# Shaping a minibinder against ATP synthase subunit delta

A lone phenylalanine stands out at this site on ATP synthase subunit delta from Leptospirillum, the only aromatic side chain on a helical surface of mostly aliphatic and charged residues. The binder is a 67-residue minibinder. All structures and effects on binding described here come from computer prediction, not from laboratory tests.

Target sequence, possibly one domain of the protein: MKIGKKSEARAKRLVEFLMERIAAEEERFSLWDRALSILESLRFNRKVRAFSLTRSIPLPEKTEFFQRVFQNNGISLPEEASGVFLSVLILEDLWDALPYCRSQLQKRFFDETGQVEVSIESAQALPEGEKKKAEQLLSEKLGNLKVRANWTINPELIAGLVIQAGTHVWDGSLKGRLNQMQGELLDRA

Starting binder: MSAYERFLRRYRRILRILAAARGSNEAAITIALSFLQRIVRRFLAGDGDEDDDEVLDELEEAVRRRR

This is the structural model for those sequences.
């Protein structure tokens, strides 16, 4: 969903706040990412949005409600930090900016901690040890960044791997090699 | 003192005022919430301001007297 530039700037400011609280710790990042995911899913709930907007309900009651939702989902956040985040969200009505906020938090955390998210397609399922070897080799080629790989199976590759990181694609599949050979033969003909 | 630490100190004070005024001082609650939104907007804009503490001192005193 597209949001306005003012909402983007406000979301980025909230991400700065969260990054300071996370302090490059993976566990803290995971808790905040899960909390944002819950809030993002709630933004379409009519009762939640009405509750958030109701002026006769004191702000502390609103923030305590969402803090209990986090607790009930096993998300233990510092009470003050979550209170600040929720107060800002509610007072400035930033619900529609939450997907952008979460995306930016992920990007900033991965950049700060030297991590890169990649998608890897394989022709067949690989044993876990083979997956770890491939991830280690990829990490070395990417300057020793920690690889967060999402593995999928695509039998159309015939053999090998297709690796995608952002806009870059490395096609090491048999399908890709056969397509290149076919193109070279047609050009020479 | 960082702008973030000043924001937190004011945020905490406003929450205390809201708790003390709960159920007994509607005017103080309205003013405190308006002030909270003001400091939240400054926080989101990256601005700092030193004047807010004097107004908060007055609100806290008013809430103490009316209990």
């Amino acid at each position: 969903m597209k949001i306005g530039k003012k909402s983007e700037a406000r979301a980025k400011r909230l991400v700065e706040f969260l990054m300071e609280r996370i302090a490059a710790e993976e566990e803290r990042f995971s808790l905040w990412d899960r909390a944002l995911s819950i809030l993002e899913s709630l933004r379409f709930n009519r009762k939640v949005r009405a509750f958030s907007l109701t002026r006769s309900i004191p702000l502390p009651e609103k923030t305590e409600f969402f803090q209990r939702v986090f607790q009930n989902n096993g998300i233990s956040l510092p009470e003050e930090a979550s209170g600040v985040f929720l107060s800002v969200l509610i007072l400035e009505d930033l619900w529609d900016a939450l997907p952008y906020c979460r995306s930016q938090l992920q990007k900033r955390f991965f950049d700060e901690t030297g991590q890169v998210e990649v998608s890897i397609e394989s022709a067949q399922a690989l044993p876990e040890g083979e997956k770890k070897k491939a991830e280690q080799l990829l990490s070395e080629k990417l300057g020793n960044l920690k690889v967060r790989a999402n593995w999928t199976i695509n039998p159309e590759l015939i053999a090998g791997l297709v690796i995608q990181a952002g806009t870059h694609v490395w096609d090491g599949s048999l399908k890709g090699r056969l397509n290149q050979m076919q193109g070279e033969l047609l050009d020479r003909a | 003192m960082s702008a973030y630490e000043r924001f937190l100190r004011r945020y905490r004070r406003i929450l205390r005022i809201l708790a003390a005024a709960r159920g007994s001082n509607e005017a103080a609650i309205t003013i405190a919430l308006s002030f909270l939104q003001r400091i939240v907007r400054r926080f989101l804009a990256g601005d700092g301001d030193e004047d807010d503490d004097e107004v908060l001192d007055e609100l806290e005193e008013a809430v103490r007297r009316r209990r």

Each trial mutates the working design, the best so far, and is compared with it.

## Trial 1: Y4D

Q: Y4, in the binder's first helix, rests against the target's phenylalanine, F17. What does aspartate do here?

A: The variant is predicted to bind far better and becomes the working design. D4 forms a salt bridge with target R13, despite lying near target E20. Binder F43 gains contact with target R13 and V88, while binder L44 loses target R13 and L14. The new charge pair probably outweighs the lost aromatic contact.

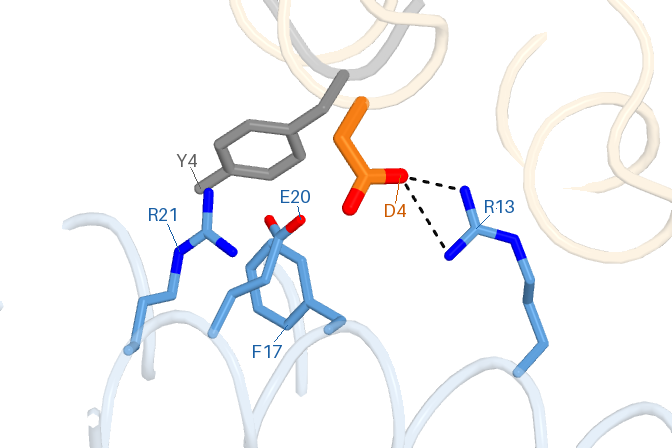
Y4D near target R13, F17, E20 and R21, with the old side chain gray, the new one orange and target residues blue. Only one of the repeated predictions is pictured each time, with dashes for its possible hydrogen bonds; only those that persist from model to model count as bonds in the text.

## Trial 2: R22I

Q: Binder loop residue R22 now only grazes target E61. How does isoleucine compare?

A: Predicted binding is about the same, so R22 stays. I22 leans on target P58, and binder Y11 adds a hydrogen bond to the backbone of target V84. One peripheral contact seems to substitute for another.

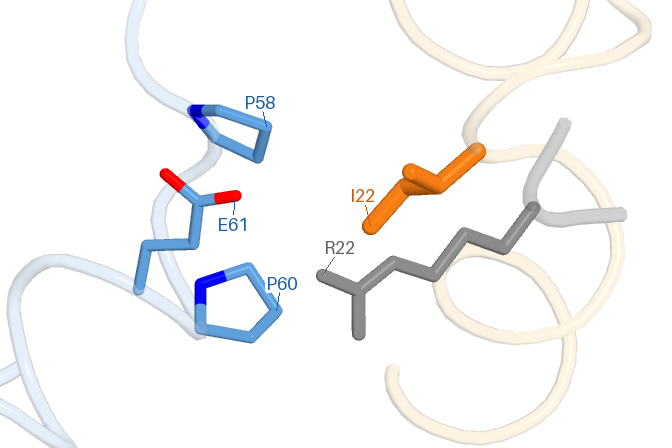
R22I with target P58, P60 and E61.

## Trial 3: R12Y/L36H

Q: Binder R12, in helix 1, lies against target E80 and forms a salt bridge with it, while L36, in helix 2, meets target L91. What follows from tyrosine and histidine?

A: The pair is strongly disfavored by the calculation and dropped. No reliable binding arrangement emerges. Losing the charge pair or putting a polar ring against leucine could be responsible, but the trial cannot separate them.

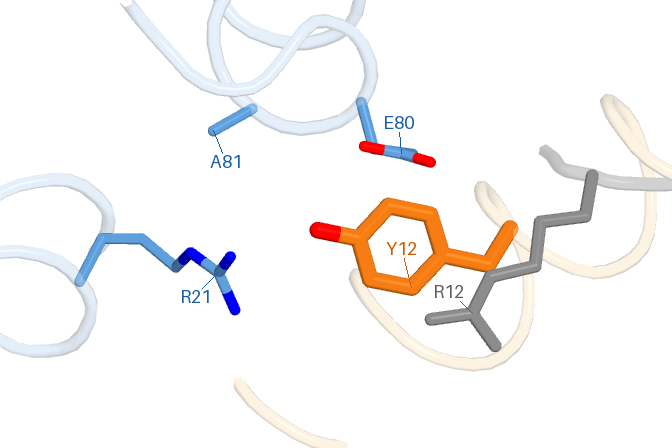
R12Y with target R21, E80 and A81.

## Trial 4: F7W/L18M

Q: In binder helix 1, F7 contacts target V84 and L18 brushes target P60. How do tryptophan and methionine fare?

A: They underperform in silico and are not kept. W7 still meets V84, and M18 settles against P60. These contacts do not explain the decline, and neither mutation can be singled out.

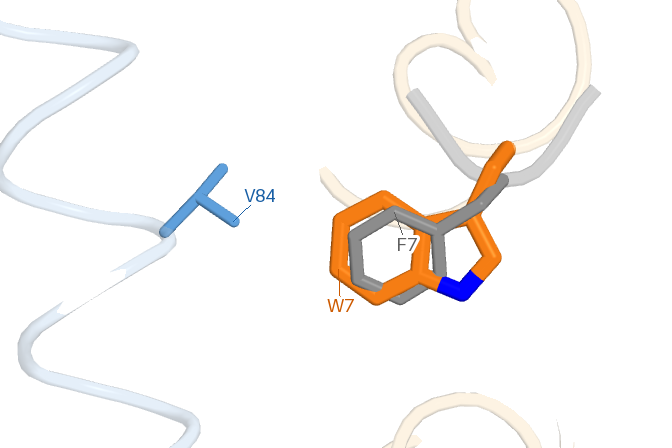
F7W with target V84.

## Trial 5: R41K

Q: R41, in binder helix 2, lies along target E92 and pairs with its charge. Does lysine change anything?

A: The calculation finds little difference, and R41 remains. K41 preserves the salt bridge but sits near the positive target R10, while binder V40 gains contact with E92. Either basic side chain appears adequate.

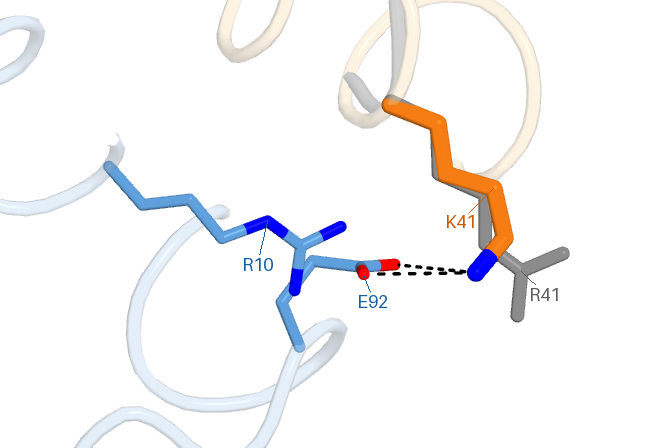
R41K with target R10 and E92.

## Trial 6: A45D

Q: A45, in binder helix 2, has no lasting contact with the target. What happens with aspartate?

A: The variant is a better predicted binder and takes over as the working design. D45 makes a salt bridge with target R10. The gain likely comes from giving an unused position a charge that complements this basic stretch of the target.

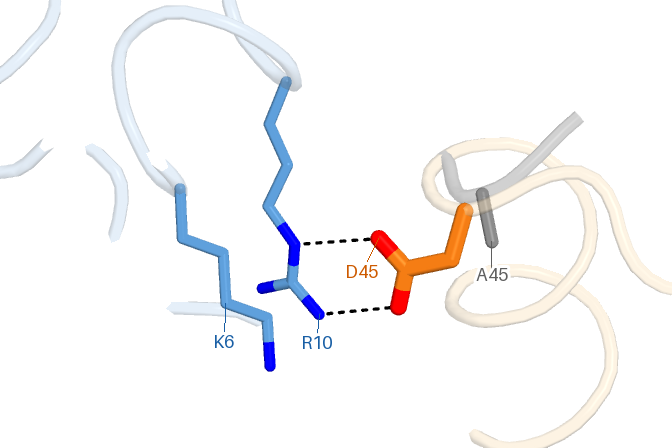
A45D with target K6 and R10.

## Trial 7: F43V

Q: F43, in binder helix 2, nestles against target R13, F17 and V88, and its backbone hydrogen-bonds to R13. What is the effect of valine?

A: The variant is predicted to bind far worse and is discarded. The model cannot place it with confidence. Valine is probably too short to span the surface the ring covers, and its branching also suits a helix less well.

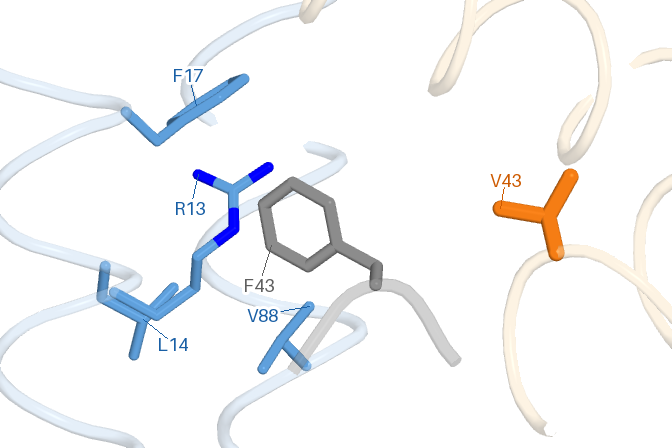
F43V laid onto the earlier design's pose, with target R13, L14, F17 and V88.

## Trial 8: S2T/L15M

Q: Neither S2, in the binder's N-terminal loop, nor L15, in helix 1, touches the target consistently. How do threonine and methionine compare?

A: Together they outperform the working design in silico, and both are carried forward. T2 still has no stable partner, M15 reaches target P60, and binder L44 regains target L14. Flexible methionine fitting against the proline ring is a plausible explanation, though neither mutation is tested alone.

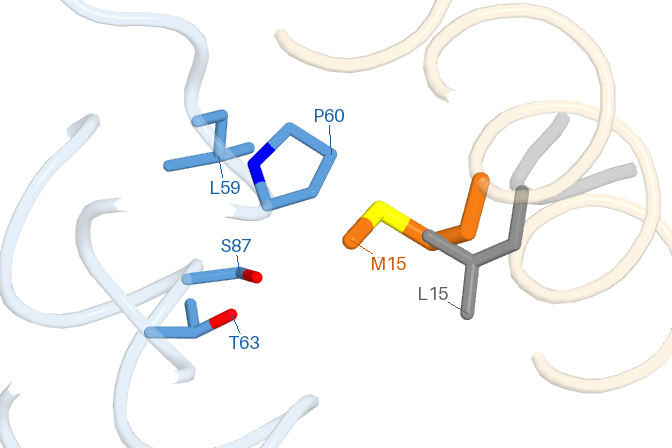
L15M with target L59, P60, T63 and S87.

## Trial 9: V40I

Q: V40, in binder helix 2, sits against target V88. What does the slightly larger isoleucine do?

A: It is a comparable predicted binder, so V40 is retained. I40 touches target S87 as well as V88, but binder F43 loses its contact with V88. The extra carbon seems to redistribute nonpolar packing without improving it.

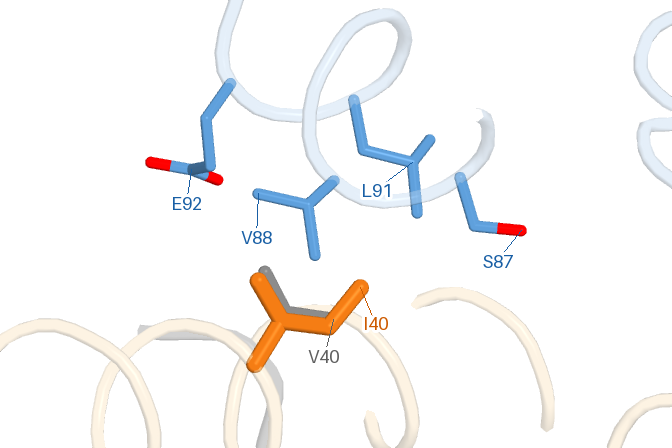
V40I with target S87, V88, L91 and E92.

## Trial 10: V40E

Q: What if the same binder valine, facing target V88, becomes glutamate?

A: The variant underperforms by a wide margin in silico and is set aside. The binder adopts a different pose, with E40 against target F65 and R68 and salt-bridged to the latter. The original surface, which accepts valine or isoleucine, probably cannot accommodate a buried charge. A salt bridge in a displaced pose need not signal progress.

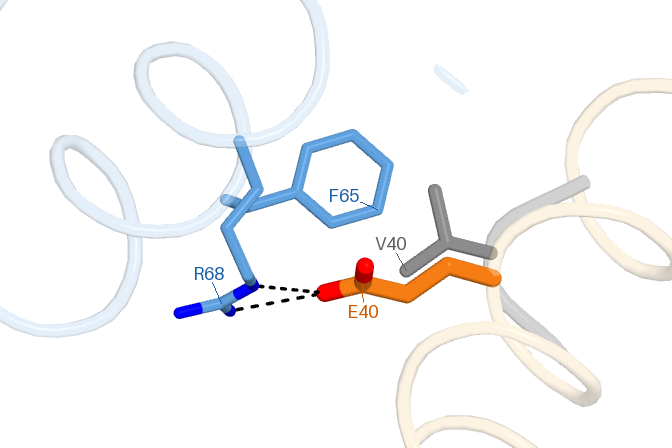
V40E with target F65 and R68, the old binder laid onto the new pose.

## Trial 11: L18H/Q37S

Q: Binder L18 now rests on target P60, while Q37, in helix 2, hydrogen-bonds to target E92 and the backbone of target L91. What comes of histidine and serine?

A: The combination is a poorer predicted binder and is not adopted. H18 stays on P60, but S37 scarcely reaches L91 or E92. Binder L36 and V40 pick up target L59 and L91, respectively. Meanwhile, binder Y11 loses its hydrogen bond to target S87, and binder M15 and L44 lose target P60 and L14. This wider rearrangement may be the cost, and either mutation could drive it.

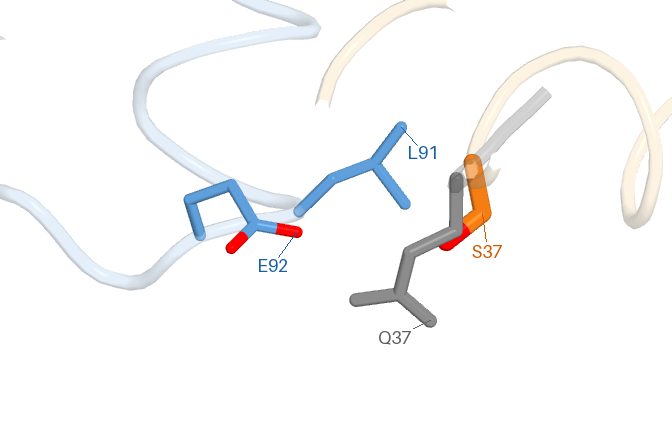
Q37S with target L91 and E92.

## Trial 12: L8A/Y11F

Q: In binder helix 1, L8 lightly touches target F17, R21, E80 and V84. Y11 lies on target V84 and S87, hydrogen-bonding to S87 and the backbone of target G83. How do alanine and phenylalanine fare?

A: The calculation heavily disfavors the pair, leaving the working design unchanged. A8 only skims E80. F11 lies against G83, V84 and S87 but has no hydroxyl for hydrogen bonding. Both the lost bonds and the reduced nonpolar bulk at position 8 may contribute.

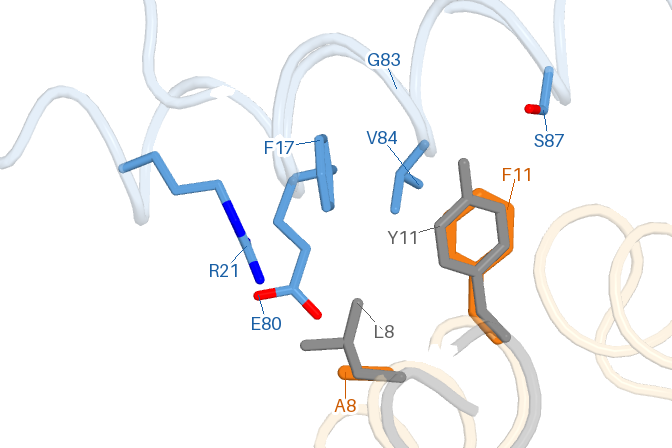
L8A/Y11F with target F17, R21, E80, G83, V84 and S87.

## Trial 13: Q37K

Q: Binder Q37 hydrogen-bonds to target E92 and the L91 backbone. What does lysine do in its place?

A: The two designs perform about equally in silico, and Q37 stays. K37 gives up the hydrogen bonds and lies against L91, with no salt bridge to E92. Those bonds therefore seem dispensable, perhaps because a long side chain can compensate through packing.

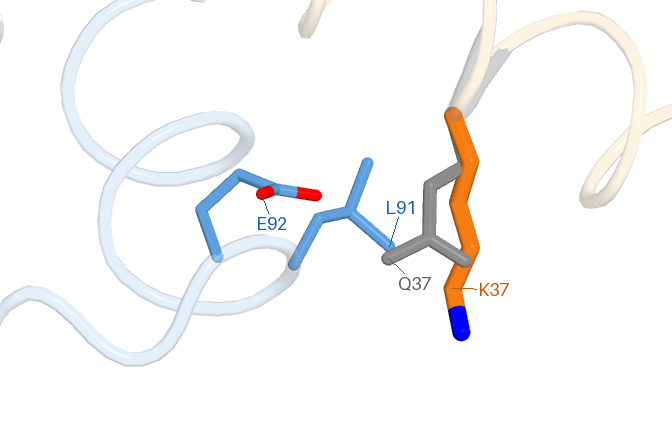
Q37K with target L91 and E92.

## Trial 14: A19E

Q: A19, in binder helix 1, makes no persistent target contact. What does glutamate bring?

A: The variant is predicted to bind about as well, and is not carried forward. E19 touches target P60 but approaches the negative target E64. Added contact and charge repulsion may cancel.

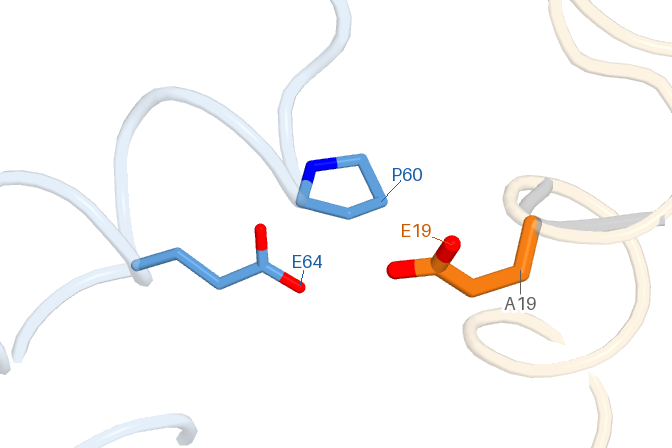
A19E with target P60 and E64.

## Trial 15: L8D

Q: Binder L8 has only glancing contact with target F17, R21, E80 and V84. How does aspartate compare?

A: It makes a much poorer predicted binder and is rejected. No dependable pose is found. Leucine may fill nonpolar space or support its own helix, roles that aspartate serves badly, especially near the acidic E80. Light contact does not mean a position is free to change.

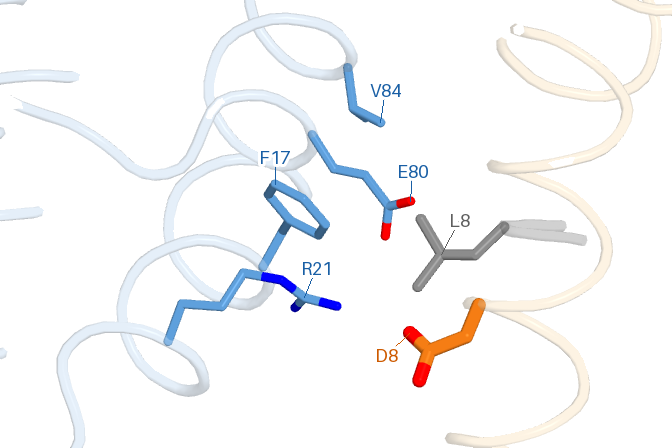
L8D laid onto the earlier design's pose, with target F17, R21, E80 and V84.

## The resulting design

The best design overall is S2T/Y4D/L15M/A45D, from trial 8. It is predicted to bind far better than the starting binder, with a confidently modelled interface.

Final binder: MTADERFLRRYRRIMRILAAARGSNEAAITIALSFLQRIVRRFLDGDGDEDDDEVLDELEEAVRRRR

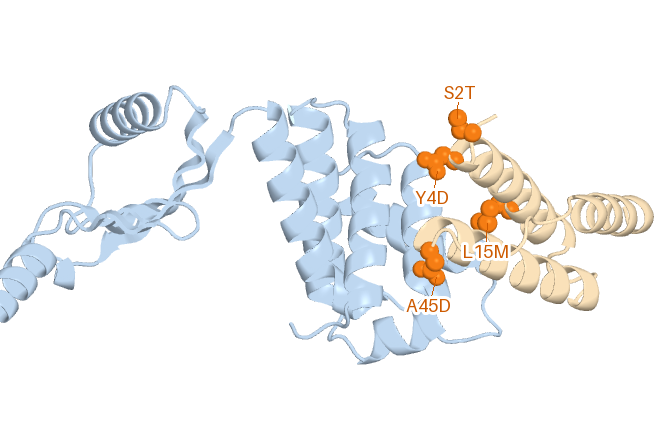
The whole final complex, with the target pale blue, the binder pale orange and side chains that differ from the start as orange spheres.

## What this target wants from a binder

The predictions favor a nonpolar center bordered by matched charges. Binder position 43 suits a large ring against target R13, F17 and V88, and position 40 suits valine or isoleucine against V88. Leucine is preferred at binder position 8. Binder F7, L36 and L44 extend the packing over target V84, L91 and L14, although no trial isolates their roles.

Around this center, the calculations favor aspartates at binder positions 4 and 45, facing target R13 and R10. Arginine or lysine serves at position 41, opposite target E92. On evidence from paired mutations only, they also support keeping binder Y11 by target G83 and S87, R12 by target E80, and M15 and L18 on target P60. Binder positions 19, 22 and 37 each accept a single substitution with little predicted effect.

The predictions argue against shrinking binder F43 to valine, placing acids at binder positions 8 or 40, and assuming that an added contact will improve binding.